Reading an antibody interface against an Oscillospiraceae DNA-binding protein

The starting design is an antibody Fv set against a DNA-binding protein from Oscillospiraceae, whose sequence here may be just one domain. All structures and outcomes below are computed, so any effect on binding is a prediction and has not been measured.

Target: MNSELVRKLREQYPNHIPLDVAAPLLGVSQRQLSKLIAAGREPFSLIGANIGIQQRYVRVYTERLIAYLNGELF

Starting design: VH: EVQLQQPGPVLVKPGPSVKISCKASGFTFTGDTMHWVKQSHGKSLEWIGLVLPRFGPAYYNQQFKGKATLTVDTSSSTAYMDLNSLTSEDSAVYYCTRDDNKKDILDVWGTGTTVTVSS VL: QIVLTQSPALMAASPGEKVTITCSVSSSIESEALHWYQQKSETSPKPWIYGGSKLASGVPVRFSGSGSGTSYSLTISSMEAEDAATYYCQQDLQLPETFGGGTKLEIK

Computed backbone of the complex, before any changes:
Amino acid sequence: MNSELVRKLREQYPNHIPLDVAAPLLGVSQRQLSKLIAAGREPFSLIGANIGIQQRYVRVYTERLIAYLNGELF
Amino acid sequence: EVQLQQPGPVLVKPGPSVKISCKASGFTFTGDTMHWVKQSHGKSLEWIGLVLPRFGPAYYNQQFKGKATLTVDTSSSTAYMDLNSLTSEDSAVYYCTRDDNKKDILDVWGTGTTVTVSS
Amino acid sequence: QIVLTQSPALMAASPGEKVTITCSVSSSIESEALHWYQQKSETSPKPWIYGGSKLASGVPVRFSGSGSGTSYSLTISSMEAEDAATYYCQQDLQLPETFGGGTKLEIK
């Protein structure tokens, strides 16, 4: 992943990234990303968590997303 | 213009495996999610699973876990489904289909591959 | 998993008749996750209605989709011969994604 992009993501989103920013990086829609995280299966269960009922409130963790996109999380 | 090409009908014996290709053209393969669907004798549609071409993880319907393996080859813009341990219950039409990033609908379907497992 | 039950399984309609096909969902879903596909004999399914009510490209305006929660419908305001096909509802809210059993619509 581009080192300039990594720096900007860490600077702007030190803890978690909004779905509208994360989803394009993963090649999915926001609704698809929400669904995959909520499914509770690796790899996306390591990147984010469902913090609400029925997949409406999911969280994507910045460092885990970066590690995943760099091939380092698995 | 946008197309998913699958092989024509295959006749196979029980026991071994078959690998079905799904070659994409007319769109950016890594930008969308690829799904696989089974249709038994022109009836019910069963979702097999999906694969994300860019990073390669697959998610499976529990009913097909261990039966189907979904992979991608981004250099050739081709998705694959491998069906193992074939029985007559695997005889069906198998579709690959694209789930785009905008409408979240299965908008482009492959032509289907009829698999017939002979007894 | 979320079960979709379509009704009726088979029906026929004369040209000009209003047709309504239903899809019952085993637990409440958001309408954005409910879609309809048309399949004609020996062809692949085609997207028809998405997000509960939005027409896919090329779908005639005589088709409409409605519903919320656990009950969704596809309606044809005035049946035409080319509408004879099998229609499937689908949910993509949760994995595994699931389809209804289909409604085969014939022309009288």
């Amino acid at each position: 992943m581009n080192s300039e992009l990594v720096r900007k993501l860490r600077e702007q989103y030190p803890n978690h990234i909004p779905l509208d920013v994360a989803a394009p990086l993963l090649g999915v829609s926001q609704r698809q990303l929400s669904k995959l995280i909520a499914a509770g299966r690796e790899p996306f269960s390591l990147i984010g968590a469902n913090i609400g009922i029925q997949q409406r409130y999911v969280r994507v963790y910045t460092e885990r997303l970066i590690a995943y996109l760099n091939g380092e999380l698995f | 213009e946008v197309q998913l090409q699958q092989p024509g009908p295959v006749l196979v014996k029980p026991g071994p495996s078959v690998k079905i290709s799904c070659k994409a053209s007319g769109f950016t393969f890594t930008g969308d999610t690829m799904h696989w669907v089974k249709q038994s004798h022109g009836k019910s549609l069963e979702w097999i699973g999906l694969v994300l071409p860019r990073f390669g993880p697959a998610y499976y319907n529990q009913q097909f876990k261990g039966k189907a393996t979904l992979t991608v080859d981004t250099s050739s813009s081709t998705a694959y489904m491998d069906l193992n341990s074939l029985t007559s219950e695997d005889s069906a039409v198998y579709y690959c289909t694209r789930d785009d990033n905008k409408k979240d609908i299965l908008d482009v379907w492959g032509t289907g591959t009829t698999v017939t497992v002979s007894s | 998993q979320i079960v979709l039950t379509q009704s009726p399984a088979l029906m026929a309609a004369s040209p000009g008749e209003k047709v309504t096909i239903t899809c019952s969902v085993s637990s409440s879903i958001e309408s954005e996750a409910l879609h309809w596909y048309q399949q004609k004999s020996e062809t692949s399914p085609k997207p028809w209605i998405y997000g509960g009510s939005k027409l896919a490209s090329g779908v005639p305006v005589r088709f409409s989709g409605s519903g919320s929660g656990t009950s969704y419908s596809l309606t044809i305001s005035s049946m035409e011969a080319e509408d004879a096909a099998t229609y499937y509802c689908q949910q993509d809210l949760q994995l595994p994604e699931t389809f209804g059993g289909g409604t085969k619509l014939e022309i009288k």

HC and LC mark the antibody's heavy and light chains, each numbered sequentially, and residues with neither prefix belong to the target. CDR-H2 covers a largely hydrophobic surface: HC L52 rests on V28 and L36, HC F55 on L26, Y68 and L69, HC P57 on P43, and HC Y59 on L36 and R41.

The third loops of both chains meet a more polar stretch. HC D104 and LC D92 form salt bridges with R31, while LC E97 forms one with K35, which LC L95 also leans against. HC D99 hydrogen-bonds to Q32, HC D104 does the same with S29, and HC N101 touches V28. Each design below is built on the running best and compared with it.

1. LC E30, in CDR-L1, only grazes R56 in a target loop. Is LC E30D enhancing, neutral or detrimental for affinity? Neutral, by prediction. The aspartate keeps the negative charge on a shorter side chain and forms a salt bridge with R56. That bridge may be too exposed to water to be worth much. The starting design remains the running best.

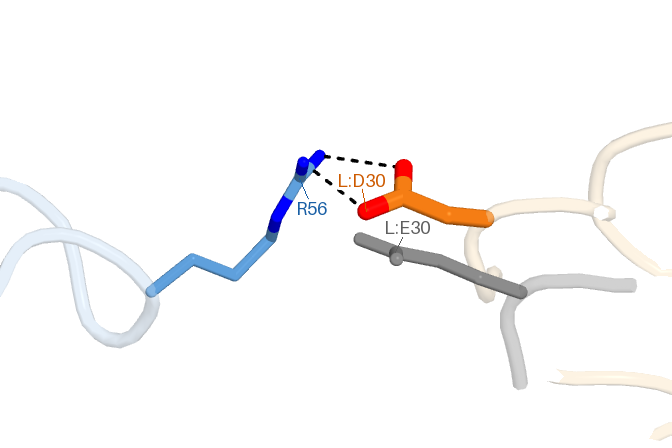
LC E30D is shown near R56, with the old side chain in gray, the new one in orange and target residues in blue. Dashes in these pictures mark polar contacts in a single prediction; the text follows the consensus of the predictions, so the two can differ.

2. HC Y59 lies against L36 and R41. Where does HC Y59H stand relative to the running best? Behind it in predicted binding. The design has no reliable pose from which to read new contacts. Histidine's ring is smaller and more polar, and may cover the leucine and the arginine's hydrocarbon stem less well. The tyrosine stays.

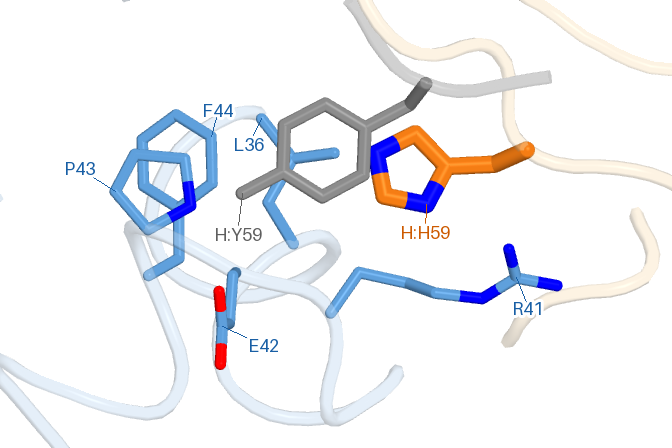
HC Y59H is shown with L36, R41, E42, P43 and F44.

3. HC L52 nestles against V28 and L36. True or false: would HC L52G cost the antibody some binding? True, and the predicted loss is large. The complex cannot be modelled with confidence. Glycine removes the side chain entirely, probably leaving a hollow over this greasy patch and loosening CDR-H2. The replacement is dropped.

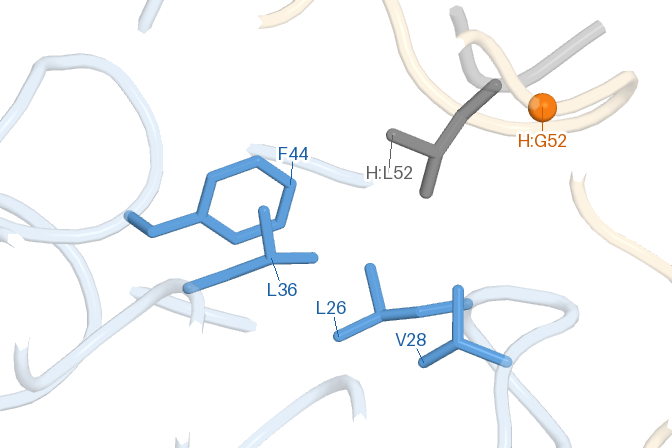
HC L52G is shown with L26, V28, L36 and F44.

4. LC E32 and LC A33, both in CDR-L1, make only glancing contact with R31. How does LC E32D + A33S stack up against the running best? Roughly level in computed binding. The aspartate makes a backbone hydrogen bond with R31, and the serine hydrogen-bonds to it too. Further backbone bonds link HC A58 to R41 and LC L93 to R56. Since R31 already has two acidic partners, extra bonds may do little more than replace those with water. Neither replacement is kept.

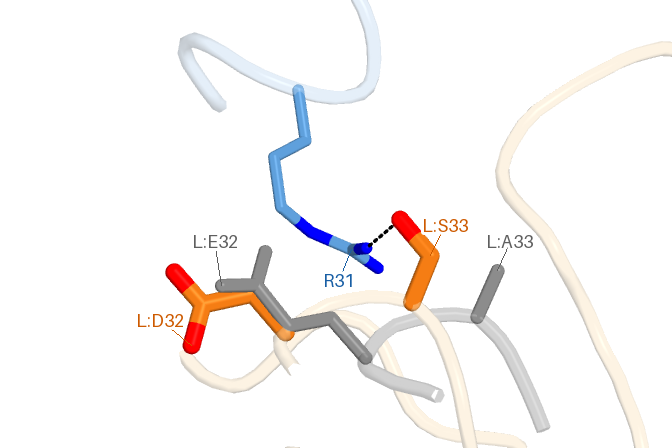
LC E32D + A33S is shown beside R31.

5. LC L95, in CDR-L3, leans on K35. How does LC L95W compare with the running best in affinity? The two are predicted to match closely. Tryptophan reaches L36 as well as K35, HC A58 gains a backbone hydrogen bond to R41, and LC A33 settles against R31, but HC P57 leaves P43. The large ring seems to be accommodated by trading some contacts for others. Leucine stays.

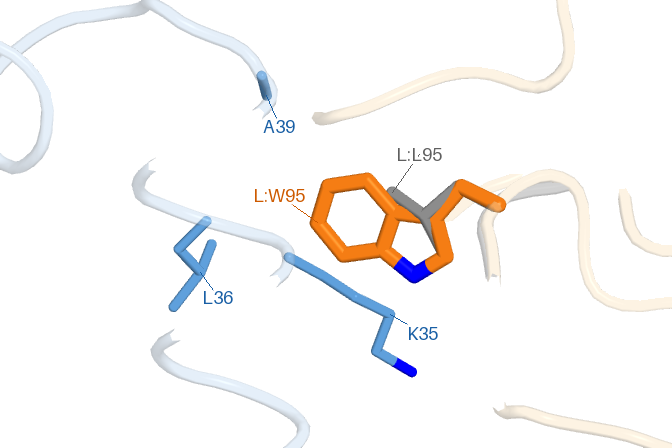
LC L95W is shown with K35, L36 and A39, the old antibody overlaid on the new pose.

6. LC S28, in CDR-L1, has no lasting contact with the target, while LC L95 sits on K35. Is LC S28G + L95Q deleterious to binding? Yes, it is predicted to be strongly so, and no dependable pose emerges. Glutamine puts a polar amide where a nonpolar group met the lysine's carbon chain, and glycine could make CDR-L1 floppier. Either might be responsible, and both are discarded.

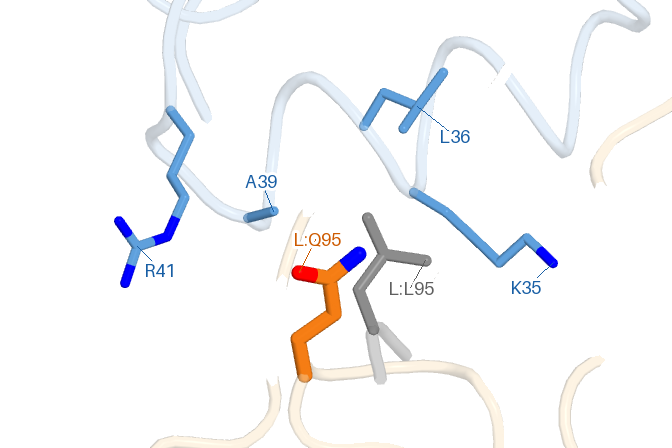
LC L95Q is shown with K35, L36, A39 and R41.

7. LC E97, in CDR-L3, forms a salt bridge with K35. Would LC E97D be enhancing, neutral or detrimental? Enhancing, according to the prediction. Aspartate keeps the bridge, while HC L52 gains contact with F44 and LC L95 with L36. The shorter acid may let the antibody sit closer to the helix that carries K35 and L36, improving the neighboring nonpolar fit. This design becomes the running best.

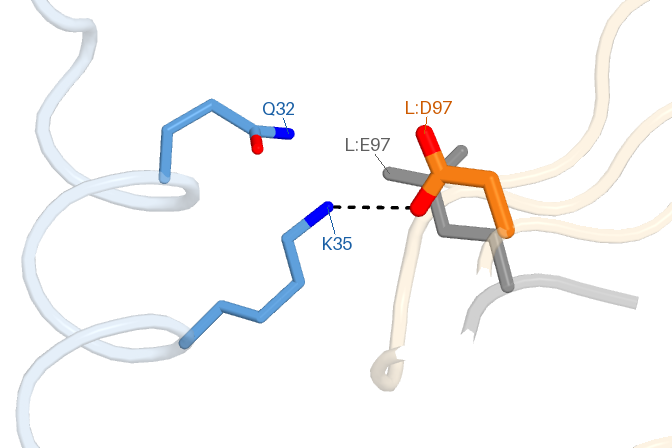
LC E97D is shown with Q32 and K35.

8. HC Y59 now lies along L36, R41 and P43 and hydrogen-bonds to the backbone of F44. HC D104, in CDR-H3, hydrogen-bonds to S29 and presses against R31, forming a salt bridge. Where does HC Y59L + D104T stand against the running best? Far behind in predicted binding, with no trustworthy pose. The pair removes both a flat aromatic face and a negative charge, so the loss cannot be assigned to one replacement. Neither goes forward.

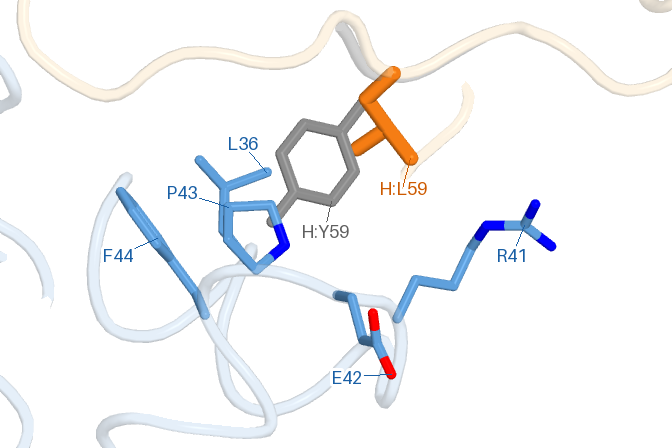
HC Y59L is shown with L36, R41, E42, P43 and F44, the variant overlaid on the earlier design's pose.

9. In the running best, HC L52 rests against F44. True or false: would HC L52F give up some binding? True, with a steep predicted drop. The antibody's placement becomes uncertain. Phenylalanine is still hydrophobic, but its rigid ring is probably too bulky for the space. Taken with the glycine result, this suggests a site that needs filling and has a size limit. The replacement is set aside.

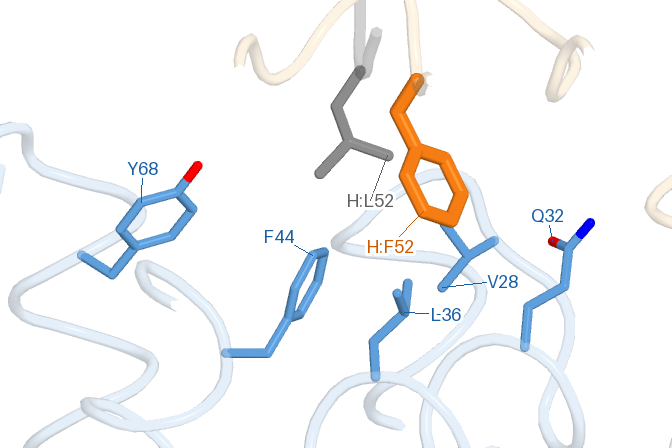
HC L52F is shown with V28, Q32, L36, F44 and Y68.

10. HC F55 sits on the helical residues Y68 and L69, and HC Y59 spans L36, R41 and P43 while bonding to the F44 backbone. How does HC F55W + Y59S stack up? Far behind the running best in modelled binding. Tryptophan holds Y68 and L69 and adds L26, but serine merely brushes R41. Losing the ring at HC 59 is the likelier cause, although the tryptophan is never tested alone. The running best is unchanged.

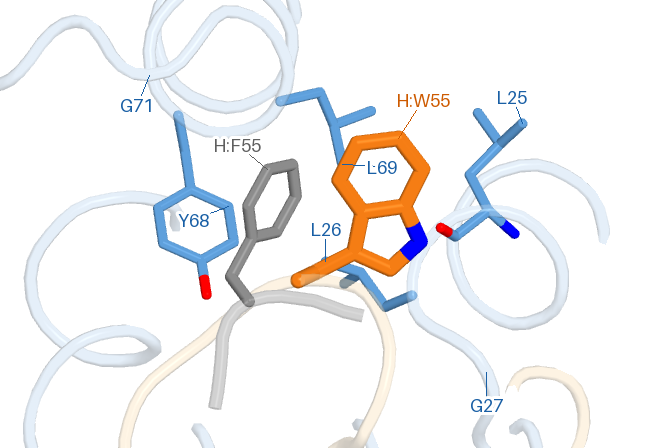
HC F55W is shown with L25, L26, G27, Y68 and L69.

11. LC L95 now covers both K35 and L36. How does LC L95G compare with the running best in affinity? It is predicted to fall far short, and the design finds no well-defined pose. Glycine leaves nothing to cover that face of the helix and may also relax CDR-L3. Since leucine and tryptophan both serve, nonpolar surface appears to matter here. Leucine is retained.

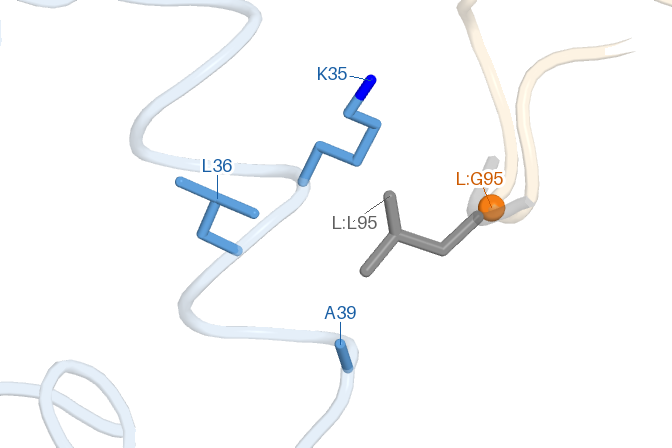
LC L95G is shown with K35, L36 and A39, the variant overlaid on the earlier design's pose.

12. LC Q94, in CDR-L3, just skims K35. Is LC Q94E deleterious to binding? No, it is predicted to be advantageous. Glutamate makes only light contact with K35 and R56. Elsewhere, HC L52 regains V28, HC D99 regains its hydrogen bond to Q32, and LC L93 makes a backbone hydrogen bond with R56. A negative charge near two positive side chains plausibly attracts them even without a salt bridge. LC Q94E joins LC E97D in the running best.

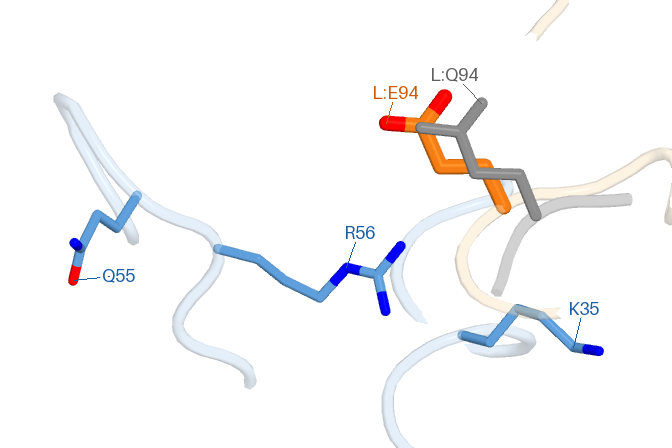
LC Q94E is shown with K35, Q55 and R56.

13. HC L52 touches V28 and F44, and HC D99, in CDR-H3, hydrogen-bonds to Q32. Is HC L52I + D99N enhancing, neutral or detrimental? The computed effect is enhancing. Isoleucine keeps both of leucine's contacts, while asparagine only grazes Q32. HC T33 comes to rest on V28, and HC R54 on L26 and G27. A differently branched side chain may seat the heavy chain better, or a neutral amide may be cheaper to bury than an acid. The two effects cannot be separated, and both replacements enter the running best.

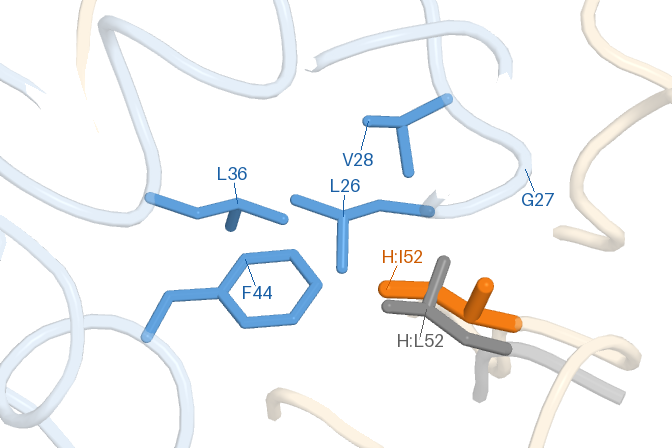
HC L52I is shown with L26, G27, V28, L36 and F44.

14. LC L95 now reaches K35, L36 and A39. Where does LC L95Y stand relative to the running best? Far behind, by prediction. Tyrosine keeps K35 and L36 but misses A39. HC Y59 picks up A39 and loses E42, P43 and its bond to F44, while HC K65 ends up near the like-charged R41. LC D92 gains a backbone hydrogen bond to R31. The disturbance to the heavy chain's seating may explain the loss. Bulk alone is a poor explanation, since tryptophan is tolerated in the starting design. Leucine stays.

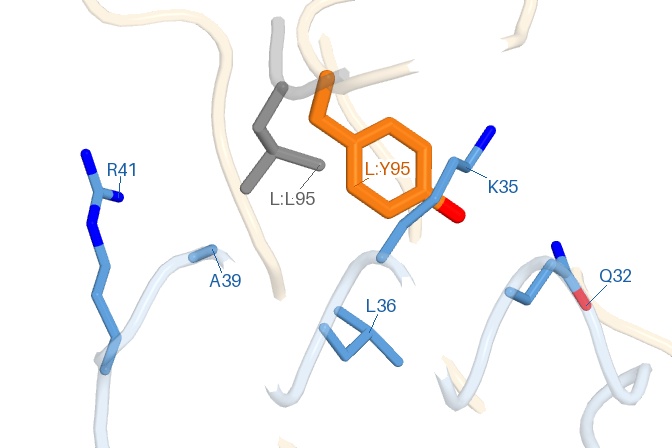
LC L95Y is shown with Q32, K35, L36, A39 and R41.

15. HC P57, in CDR-H2, lies against P43. True or false: would HC P57A cost some binding? False; predicted binding is retained. Alanine makes no persistent contact, and HC F55 loses L69. HC Y59 gives up its packing against E42 and P43 but hydrogen-bonds to the E42 backbone, and HC D104 adds contacts with S29 and R31. The proline's contact appears dispensable, perhaps because other residues compensate. With nothing gained, the running best stands.

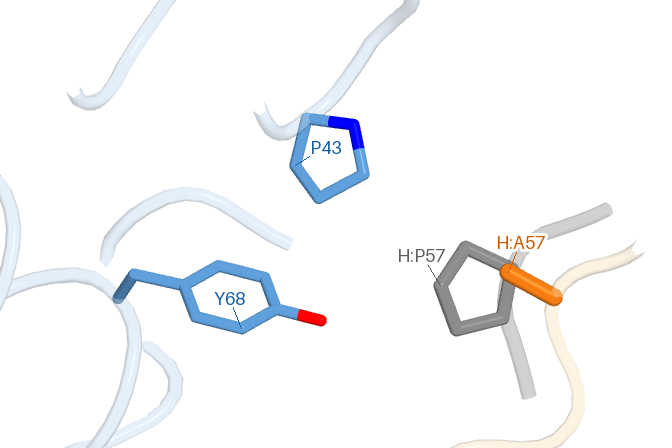
HC P57A is shown with P43 and Y68.

16. HC Y59 stretches across L36, R41, E42 and P43 and hydrogen-bonds to the F44 backbone. How does HC Y59F stack up against the running best? Roughly level in predicted affinity. Phenylalanine lies against L36, P43 and F44 without the hydrogen bond, and HC T33 loses V28. This suggests that the six-membered aromatic ring matters more than the hydroxyl, which also fits the poorer designs carrying histidine, leucine or serine. Tyrosine is kept.

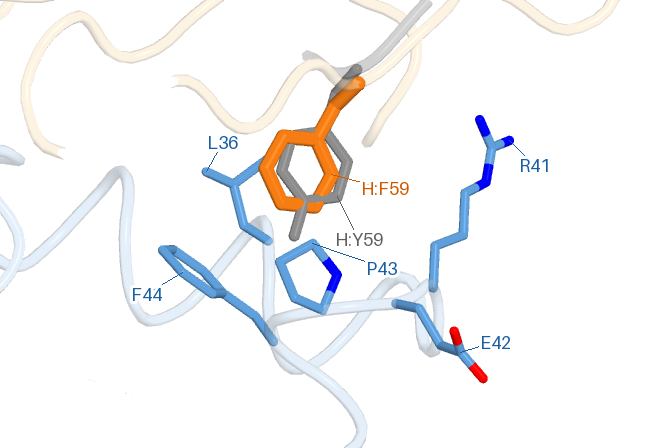
HC Y59F is shown with L36, R41, E42, P43 and F44.

17. HC I52 touches V28 and F44. How does HC I52V compare with the running best in affinity? It is computed to be a close match. Valine contacts G27 and V28 but no longer F44. HC P57 reaches F44 instead, HC L50 meets L36, and LC L95 shifts from K35 and L36 to R41. Neighbors seem able to make up for one missing carbon, though not for a whole side chain. Isoleucine stays.

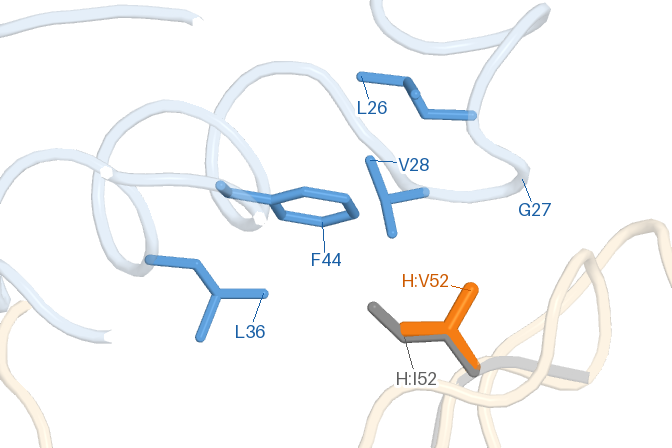
HC I52V is shown with L26, G27, V28, L36 and F44.

The best design overall is the one from design 13, carrying HC L52I + D99N and LC Q94E + E97D. It is predicted to bind far better than the start, and its interface is modelled with confidence.

Final design: VH: EVQLQQPGPVLVKPGPSVKISCKASGFTFTGDTMHWVKQSHGKSLEWIGLVIPRFGPAYYNQQFKGKATLTVDTSSSTAYMDLNSLTSEDSAVYYCTRNDNKKDILDVWGTGTTVTVSS VL: QIVLTQSPALMAASPGEKVTITCSVSSSIESEALHWYQQKSETSPKPWIYGGSKLASGVPVRFSGSGSGTSYSLTISSMEAEDAATYYCQQDLELPDTFGGGTKLEIK

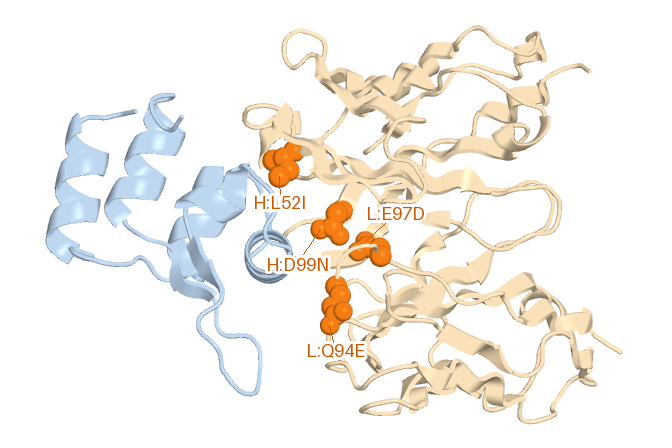
The whole final complex is shown with the target in pale blue, the antibody in pale orange and the side chains that differ from the start as orange spheres.

So what does this target want? On its hydrophobic side, the predictions favor a medium-sized, branched aliphatic residue at HC 52 against V28 and F44, and tyrosine or phenylalanine at HC 59 over L36 and P43. They favor leucine at LC 95 across K35, L36 and A39. HC F55 covers Y68 and L69, though its contribution is never isolated.

On the positively charged side, the predictions favor aspartate at LC 97 to pair with K35 and glutamate at LC 94 near K35 and R56. HC D104 and LC D92 hold R31 in the final model and look worth keeping, although neither is tested alone. Asparagine at HC 99 is favored in combination with isoleucine at HC 52.

The predictions argue against glycine at HC 52 or LC 95, phenylalanine at HC 52, tyrosine at LC 95, and smaller or non-aromatic residues at HC 59. Extra polar contacts from CDR-L1 bring no expected gain. What they favor is modest adjustment of shape and charge that keeps the nonpolar contacts seated.